Interviewer: The target is the ubiquinone biosynthesis protein COQ7 from Pseudomonadota: MVRELRSDHAGESGAVYIYKGITAVAHWRQDVELLAFARQHGDTETEHLRLIEDWLPAERRSRLLLPWRMAGWLTGALPALFGRRAVYGTIAAVETFVDVHYQQQIDHLRQHGGPAGLLPLLARCQVDEQHHRDEAAALAGHDSPWLLRWWCKVVSSGSAAAVVLARRV

The starting nanobody, numbered sequentially along its chain, is: QVQLQESGGGLVQPGGSLRLSCAASGSISSNNIRGWYRQAPGKQRELVAAILHRGTTQYADSVKGRFTISRDNAKNTVYLQMNSLKPEDTAVYYCTAFDFDRDRLYWGQGTQVTVSS

In silico complex, binder last:
């Protein structure tokens, strides 16, 4: 269970920095709608991080948090250079992966048990991530350039690899 | 090896109070989460209360305002103060401990609480 919480903490830390990266570029571009989106979603991810930090002792957290934060920042900032739809597509891809990752942990806790009170926490986080995914998907629209599709595949693959590594380190 | 021993259960009238105790014996790390579950006959085990290693508490909606979880780290003991007891609180109460340093979950054997007139 500690490995899963470590990956959750690393993921939420990275997610906070995704929205910091989006905010930096949206501020530079004076994109008011994207700033509002990033603030709303970023506040939610910050609360998730705070909640997980109540659970996971500092000495059990990932030793690679700085790289996770840098990767998160770039994951937000790079698509923001191409505009709102690139951001919304990126967020939809990330939140889709995150939803599956939380569901796997929830299923494991229902079958095998775990720390008292952890199941409701993960379920709450998952519901919020599902809302973020659905909102971003709706804003992204249906038409997706091949470069954005390639980028989203890179992000999805990188998220999977980061979870594997964060469970260990 | 950690063993958990519950005590304090029994029979009480509706509106009464009980205080459950759960002592941990053996080598449990300071990074641990303690909690109480209950299981009524024919029902699934449900979370009642939890207390995190940093002291944050959580409660089931059905017991908020009536039950209080607390811990005494010097005695490695966790308590559940149950006030304003109702017949629907009748169940076997189990304490748990999760040790973050060992990544291990421990259960007590349970103590019966019966609320009846």
């Amino acid at each position: 269970m500690v490995r899963e919480l470590r990956s959750d903490h690393a993921g939420e830390s990275g997610a906070v920095y995704i929205y910091k990266g989006i905010t930096a570029v949206a501020h530079w571009r004076q994109d008011v709608e994207l700033l509002a989106f990033a603030r709303q979603h970023g506040d939610t991810e910050t609360e998730h991080l705070r909640l997980i930090e109540d659970w996971l002792p500092a000495e059990r957290r990932s030793r690679l948090l700085l790289p996770w934060r840098m990767a998160g920042w770039l994951t937000g900032a790079l698509p923001a250079l191409f505009g709102r739809r690139a951001v919304y597509g990126t967020i939809a891809a990330v939140e889709t992966f995150v939803d599956v990752h939380y569901q796997q942990q929830i299923d494991h806790l229902r079958q095998h048990g775990g720390p008292a009170g952890l199941l409701p926490l993960l379920a709450r986080c998952q519901v919020d991530e599902q809302h973020h995914r659905d909102e971003a998907a709706a804003l992204a629209g249906h038409d997706s350039p091949w470069l954005l599709r390639w980028w989203c595949k890179v992000v999805s693959s990188g998220s999977a690899a980061a979870v594997v590594l964060a469970r260990r380190v | 090896q950690v063993q958990l021993q519950e005590s304090g259960g029994g029979l009480v009238q509706p509106g009464g109070s009980l205080r459950l105790s759960c002592a941990a014996s053996g080598s449990i790390s300071s990074n641990n989460i303690r909690g109480w579950y209950r299981q009524a006959p024919g029902k699934q085990r449900e979370l009642v209360a939890a207390i995190l290693h940093r002291g944050t508490t959580q409660y089931a909606d059905s017991v908020k305002g009536r039950f209080t979880i607390s811990r005494d780290n010097a005695k490695n003991t966790v308590y559940l103060q149950m006030n304003s007891l109702k017949p629907e609180d009748t169940a076997v109460y189990y304490c748990t401990a999760f040790d973050f340093d060992r990544d291990r979950l421990y259960w007590g054997q349970g103590t019966q609480v019966t609320v009846s007139s």

How does it sit?

Designer: All structures and binding effects here are computed, not measured. CDR1 and CDR2 lie against the target's stretch from D54 to E59. CDR3 reaches the target's N-terminus, R60 and the loop from G113 to P115, while the framework rests on target A116.

Interviewer: Binder L52, in CDR2, packs against target D54 and W55. How does L52T alter the interaction?

Designer: It is predicted to be enhanced, so this becomes the baseline. Threonine keeps only the W55 contact; a smaller side chain may fit better here.

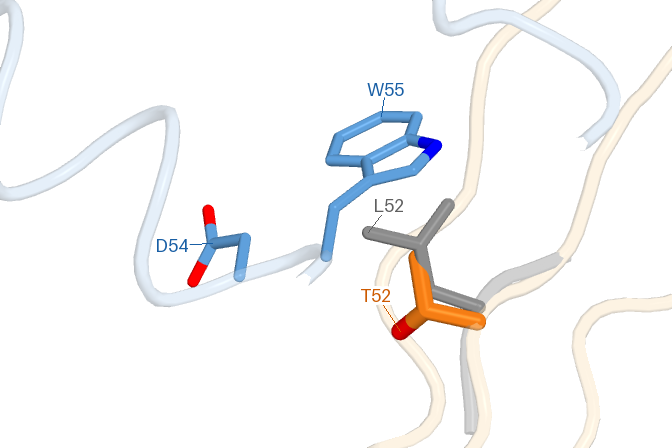
L52T beside target D54 and W55, with the old side chain gray, the new one orange and target residues blue. Here and below, any dashes link polar atoms that lie close in one sampled model; the text counts only contacts that most of the models share.

Interviewer: Q58, also in CDR2, grazes target W55, G117 and P120. Is binding diminished in the Q58D variant?

Designer: No, predicted binding is undiminished, and the baseline stands. Aspartate also brushes target R124, apparently too lightly to matter.

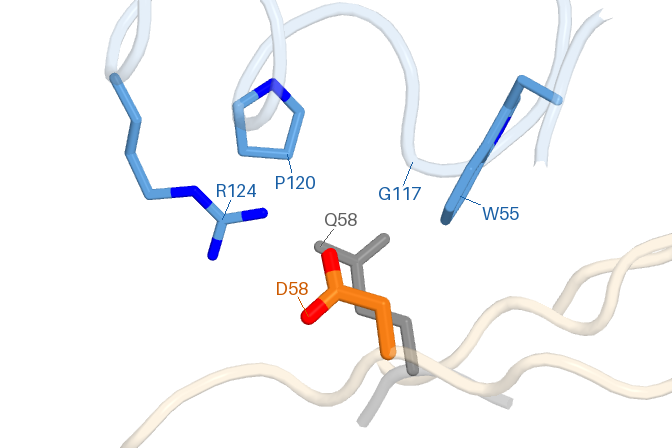
Q58D with target W55, G117, P120 and R124.

Interviewer: Binder R54 hydrogen-bonds to target E53's backbone and forms a salt bridge with target D54, near the like-charged R61. With R54K, would the complex be more or less stable?

Designer: About equally stable in the model, so arginine stays. Lysine keeps the backbone bond and the charge near R61 but loses the salt bridge, which therefore seems dispensable.

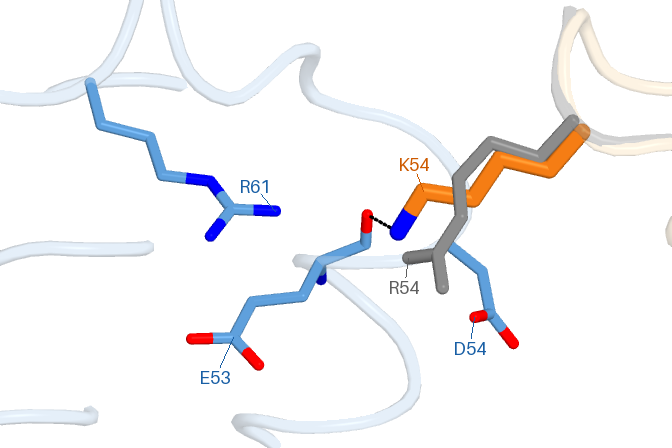
R54K with target E53, D54 and R61.

Interviewer: In CDR2, H53 rests on target W55 and P57, and T56 skims target D54. What do H53Y and T56V do together?

Designer: They enhance the predicted interaction, and both are carried forward. Y53 hydrogen-bonds to the backbone of target E53 and L56 and packs along D54 through P57. V56 and T52 now lean on target D54, with T52 also bonding to its backbone. CDR2 appears more snugly seated, though neither replacement can be credited alone.

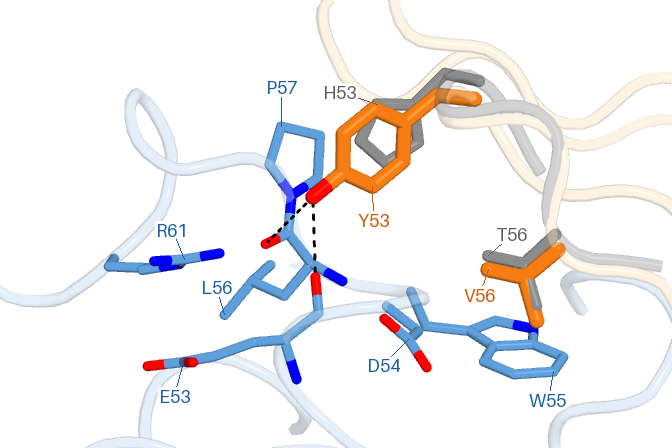
H53Y and T56V with target E53 through P57 and R61.

Interviewer: So T52 has that backbone bond and touches target D54 and W55. Does T52N diminish binding?

Designer: Yes, predicted binding is diminished, so threonine stays. Asparagine keeps the bond but loses the packing, and binder V56 loses its contact with D54. Threonine's compact, branched shape probably matters alongside its polarity.

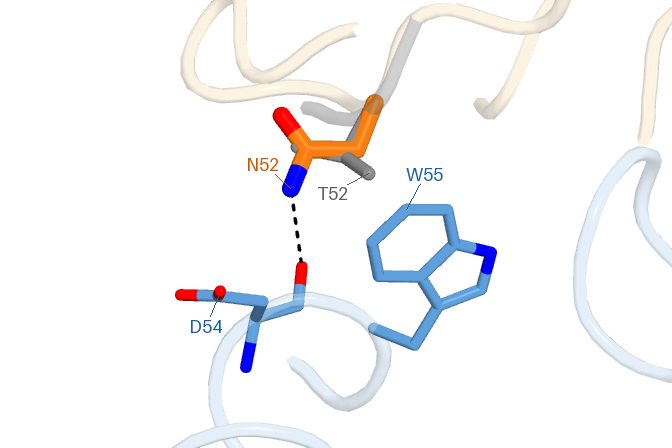
T52N with target D54 and W55.

Interviewer: L105, in CDR3, lies on target G113 and G114. Would L105N make the complex more or less stable?

Designer: Computed stability is about equal, and leucine remains. Asparagine touches G114 and bonds to its backbone, but binder F100 loses target L5, W55 and L56. The gains and losses may cancel.

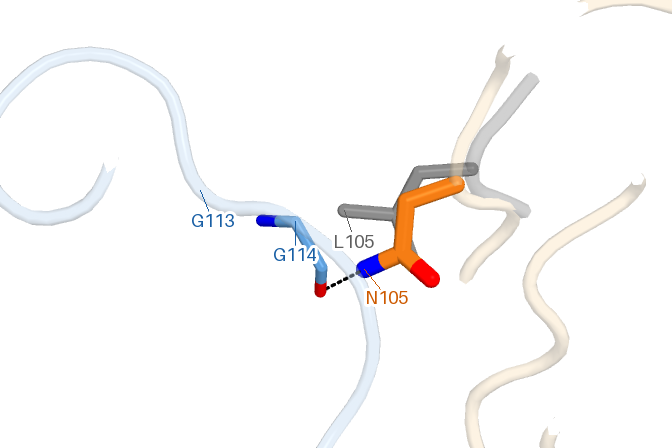
L105N with target G113 and G114.

Interviewer: F98, in CDR3, contacts target M1, V2 and P115. How does F98Y affect the interaction?

Designer: It leaves the predicted interaction essentially unaltered and is not kept. Tyrosine trades V2 for G114, and its hydroxyl finds no hydrogen bond to the target.

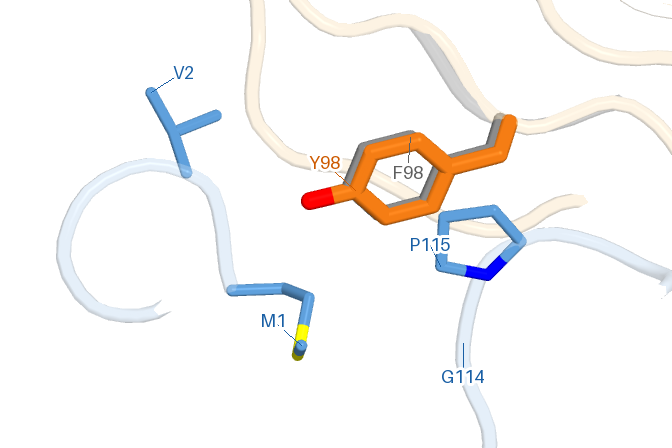
F98Y with target M1, V2, G114 and P115.

Interviewer: D103, in CDR3, hydrogen-bonds to the backbone of target M1 and V2 and packs on V2. Is binding diminished with D103Q?

Designer: Yes, by prediction, so aspartate stays. Glutamine still touches V2 but loses both bonds, while binder F98 and F100 lose target M1 and L56, respectively. A carboxylate likely suits the backbone NH groups at the chain's start better than a neutral amide.

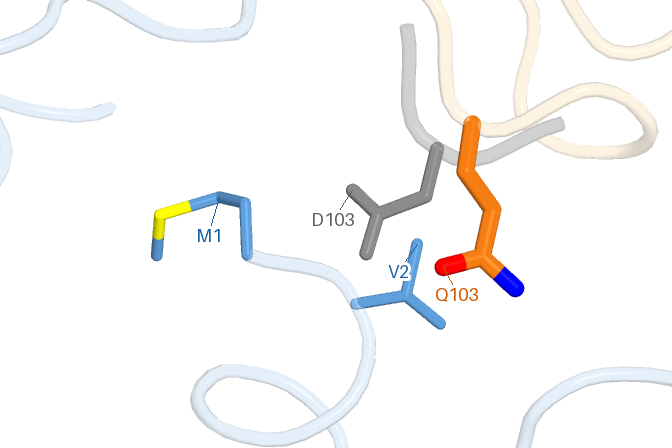
D103Q with target M1 and V2.

Interviewer: A50, in CDR2, sits against target A116. If A50V went in, how stable would the complex be?

Designer: About as stable, the model suggests, so the baseline holds. Valine meets the same A116, and its extra bulk seems tolerated without benefit.

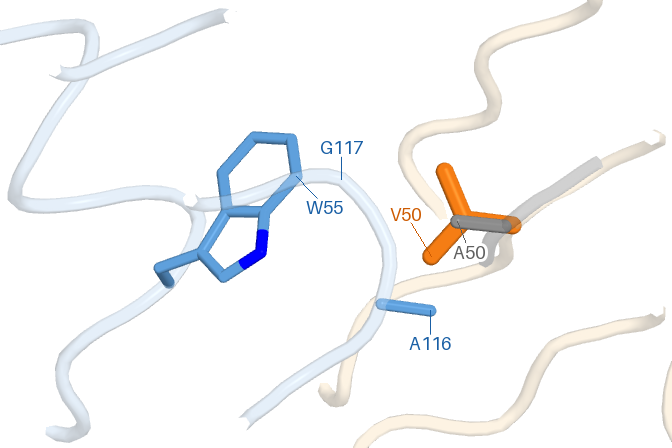
A50V with target W55, A116 and G117.

Interviewer: F100, in CDR3, packs on target V2, L5, W55, L56 and P57. What does F100W do to the interaction?

Designer: The predicted interaction is about the same, so it is set aside. Tryptophan adds target M1, P115 and a bond to W55's backbone, but binder F98 loses V2 and L105 loses G113. The larger ring may gain partly at its neighbors' expense.

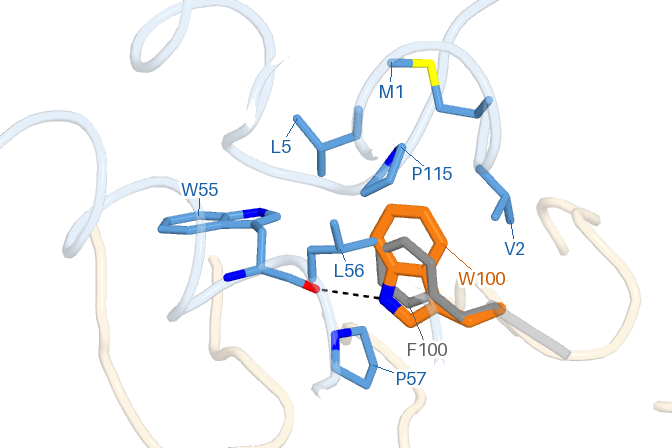
F100W with target M1, V2, L5, W55, L56, P57 and P115.

Interviewer: Back to T52, bonded to target D54 and touching W55. Does T52Y diminish binding?

Designer: Yes, predicted binding falls sharply, and threonine stays. The model cannot place this binder with confidence, so there are no new contacts to describe. A bulky ring plausibly lacks room, consistent with threonine outperforming leucine.

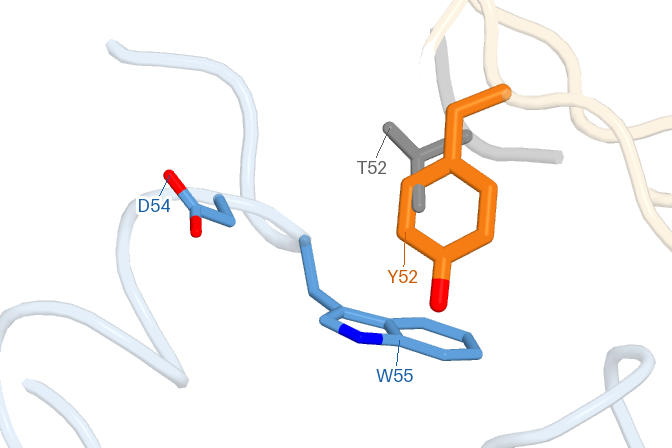
T52Y with target D54 and W55.

Interviewer: G35, in CDR1, only just reaches target A116. Would G35A leave the complex more or less stable?

Designer: Much less stable in the prediction, so glycine remains. Alanine still only grazes A116, but binder I33, Y53 and Q58 lose target P115, D54 and G117, respectively. The local contact doesn't explain this; the added methyl may disturb the nanobody's own shape.

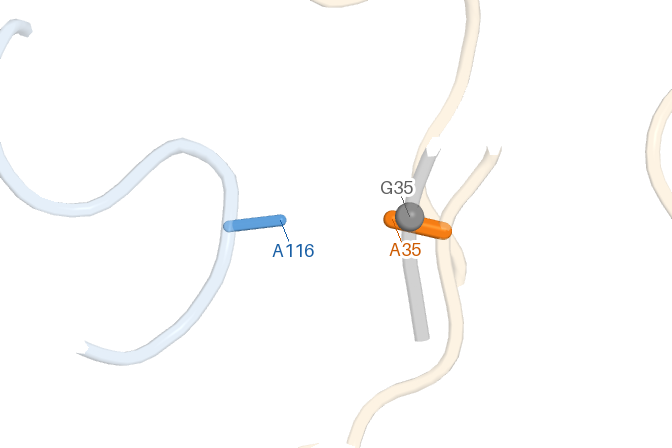
G35A with target A116.

Interviewer: Binder R54 pairs with target D54 and still lies near R61. How does R54F alter the interaction?

Designer: It is predicted to be greatly diminished, and arginine is retained. Phenylalanine finds no stable contact, and binder T52 and Y53 lose their backbone bonds to target D54 and E53. Since lysine is tolerated, this acidic patch probably favors a flexible, positive side chain.

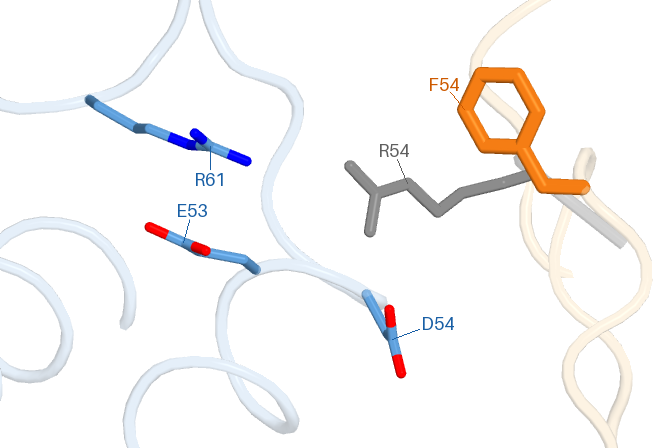
R54F with target E53, D54 and R61.

Interviewer: F100 still covers target V2, L5 and W55 through P57. Is binding diminished in the F100M variant?

Designer: No, it is predicted to be enhanced, making this the baseline. Methionine touches only V2, L56 and P57, while binder Q58 gains a bond to target G117's backbone. Tryptophan brings that bond too, so the contacts don't explain the gain. A flexible hydrophobic chain may settle more easily than either ring.

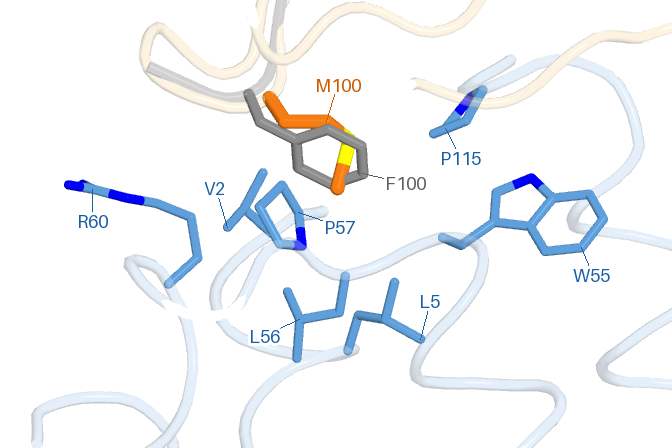
F100M with target V2, L5, W55, L56, P57, R60 and P115.

Interviewer: Binder Y53 bonds to the backbone of target E53 and L56 and lies along D54 through P57. With Y53L, is the complex more or less stable?

Designer: Far less stable, as modelled, so tyrosine stays. Leucine holds no lasting contact, and binder T52 loses its grip on target D54. Tyrosine's ring and hydrogen bonding likely anchor CDR2 in a way leucine cannot.

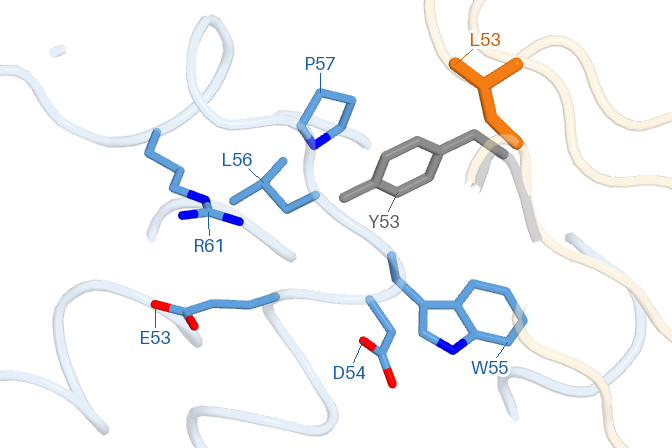
Y53L with target E53 through P57 and R61.

Interviewer: Binder F98 now rests on target G114 and P115. What effect does F98H have?

Designer: The computed interaction is essentially unaltered, and the baseline stands. Histidine keeps both contacts. As with tyrosine, another flat ring seems to serve equally well.

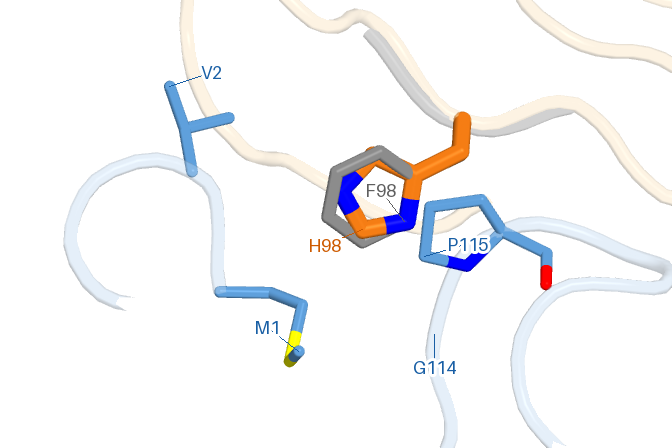
F98H with target M1, V2, G114 and P115.

Interviewer: Binder D103 still bonds to the backbone of target M1 and V2. Does D103E diminish binding?

Designer: No, predicted binding is undiminished, though aspartate is kept. Glutamate retains the M1 bond and V2 packing but loses the V2 bond. Given glutamine's result, charge appears to matter more than length.

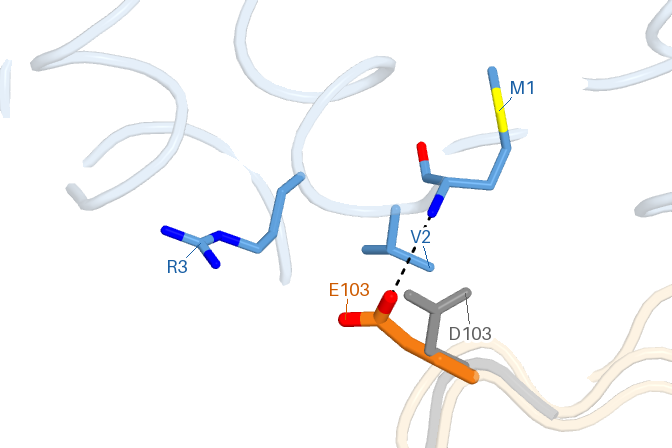
D103E with target M1, V2 and R3.

Interviewer: Which design comes out best overall?

Designer: The one carrying L52T, H53Y, T56V and F100M, predicted to bind far better than the start, with a confidently modelled interface: QVQLQESGGGLVQPGGSLRLSCAASGSISSNNIRGWYRQAPGKQRELVAAITYRGVTQYADSVKGRFTISRDNAKNTVYLQMNSLKPEDTAVYYCTAFDMDRDRLYWGQGTQVTVSS

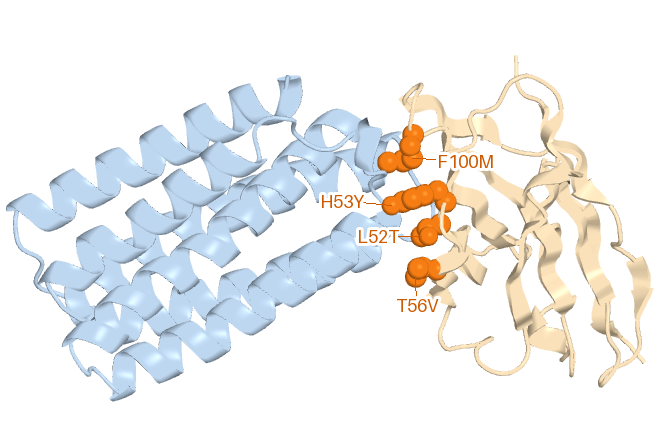
The final complex, with the target pale blue, the binder pale orange and side chains that differ from the start as orange spheres.

Interviewer: What does this target want from a binder?

Designer: The predictions favor a CDR2 fitted closely to the target's E53 to P57 stretch: compact threonine at binder position 52, tyrosine at 53 and a positive side chain at 54. Valine at 56 accompanies them, though its own contribution is unresolved. In CDR3, they favor methionine at 100, against target V2, L56 and P57, and an acid at 103 for the N-terminal backbone. Binder positions 50, 58, 98 and 105 tolerate the replacements tried.

They disfavor tyrosine or asparagine at 52, leucine at 53, phenylalanine at 54, glutamine at 103, and even alanine in place of glycine at 35. Extra contacts alone do not ensure better predicted binding.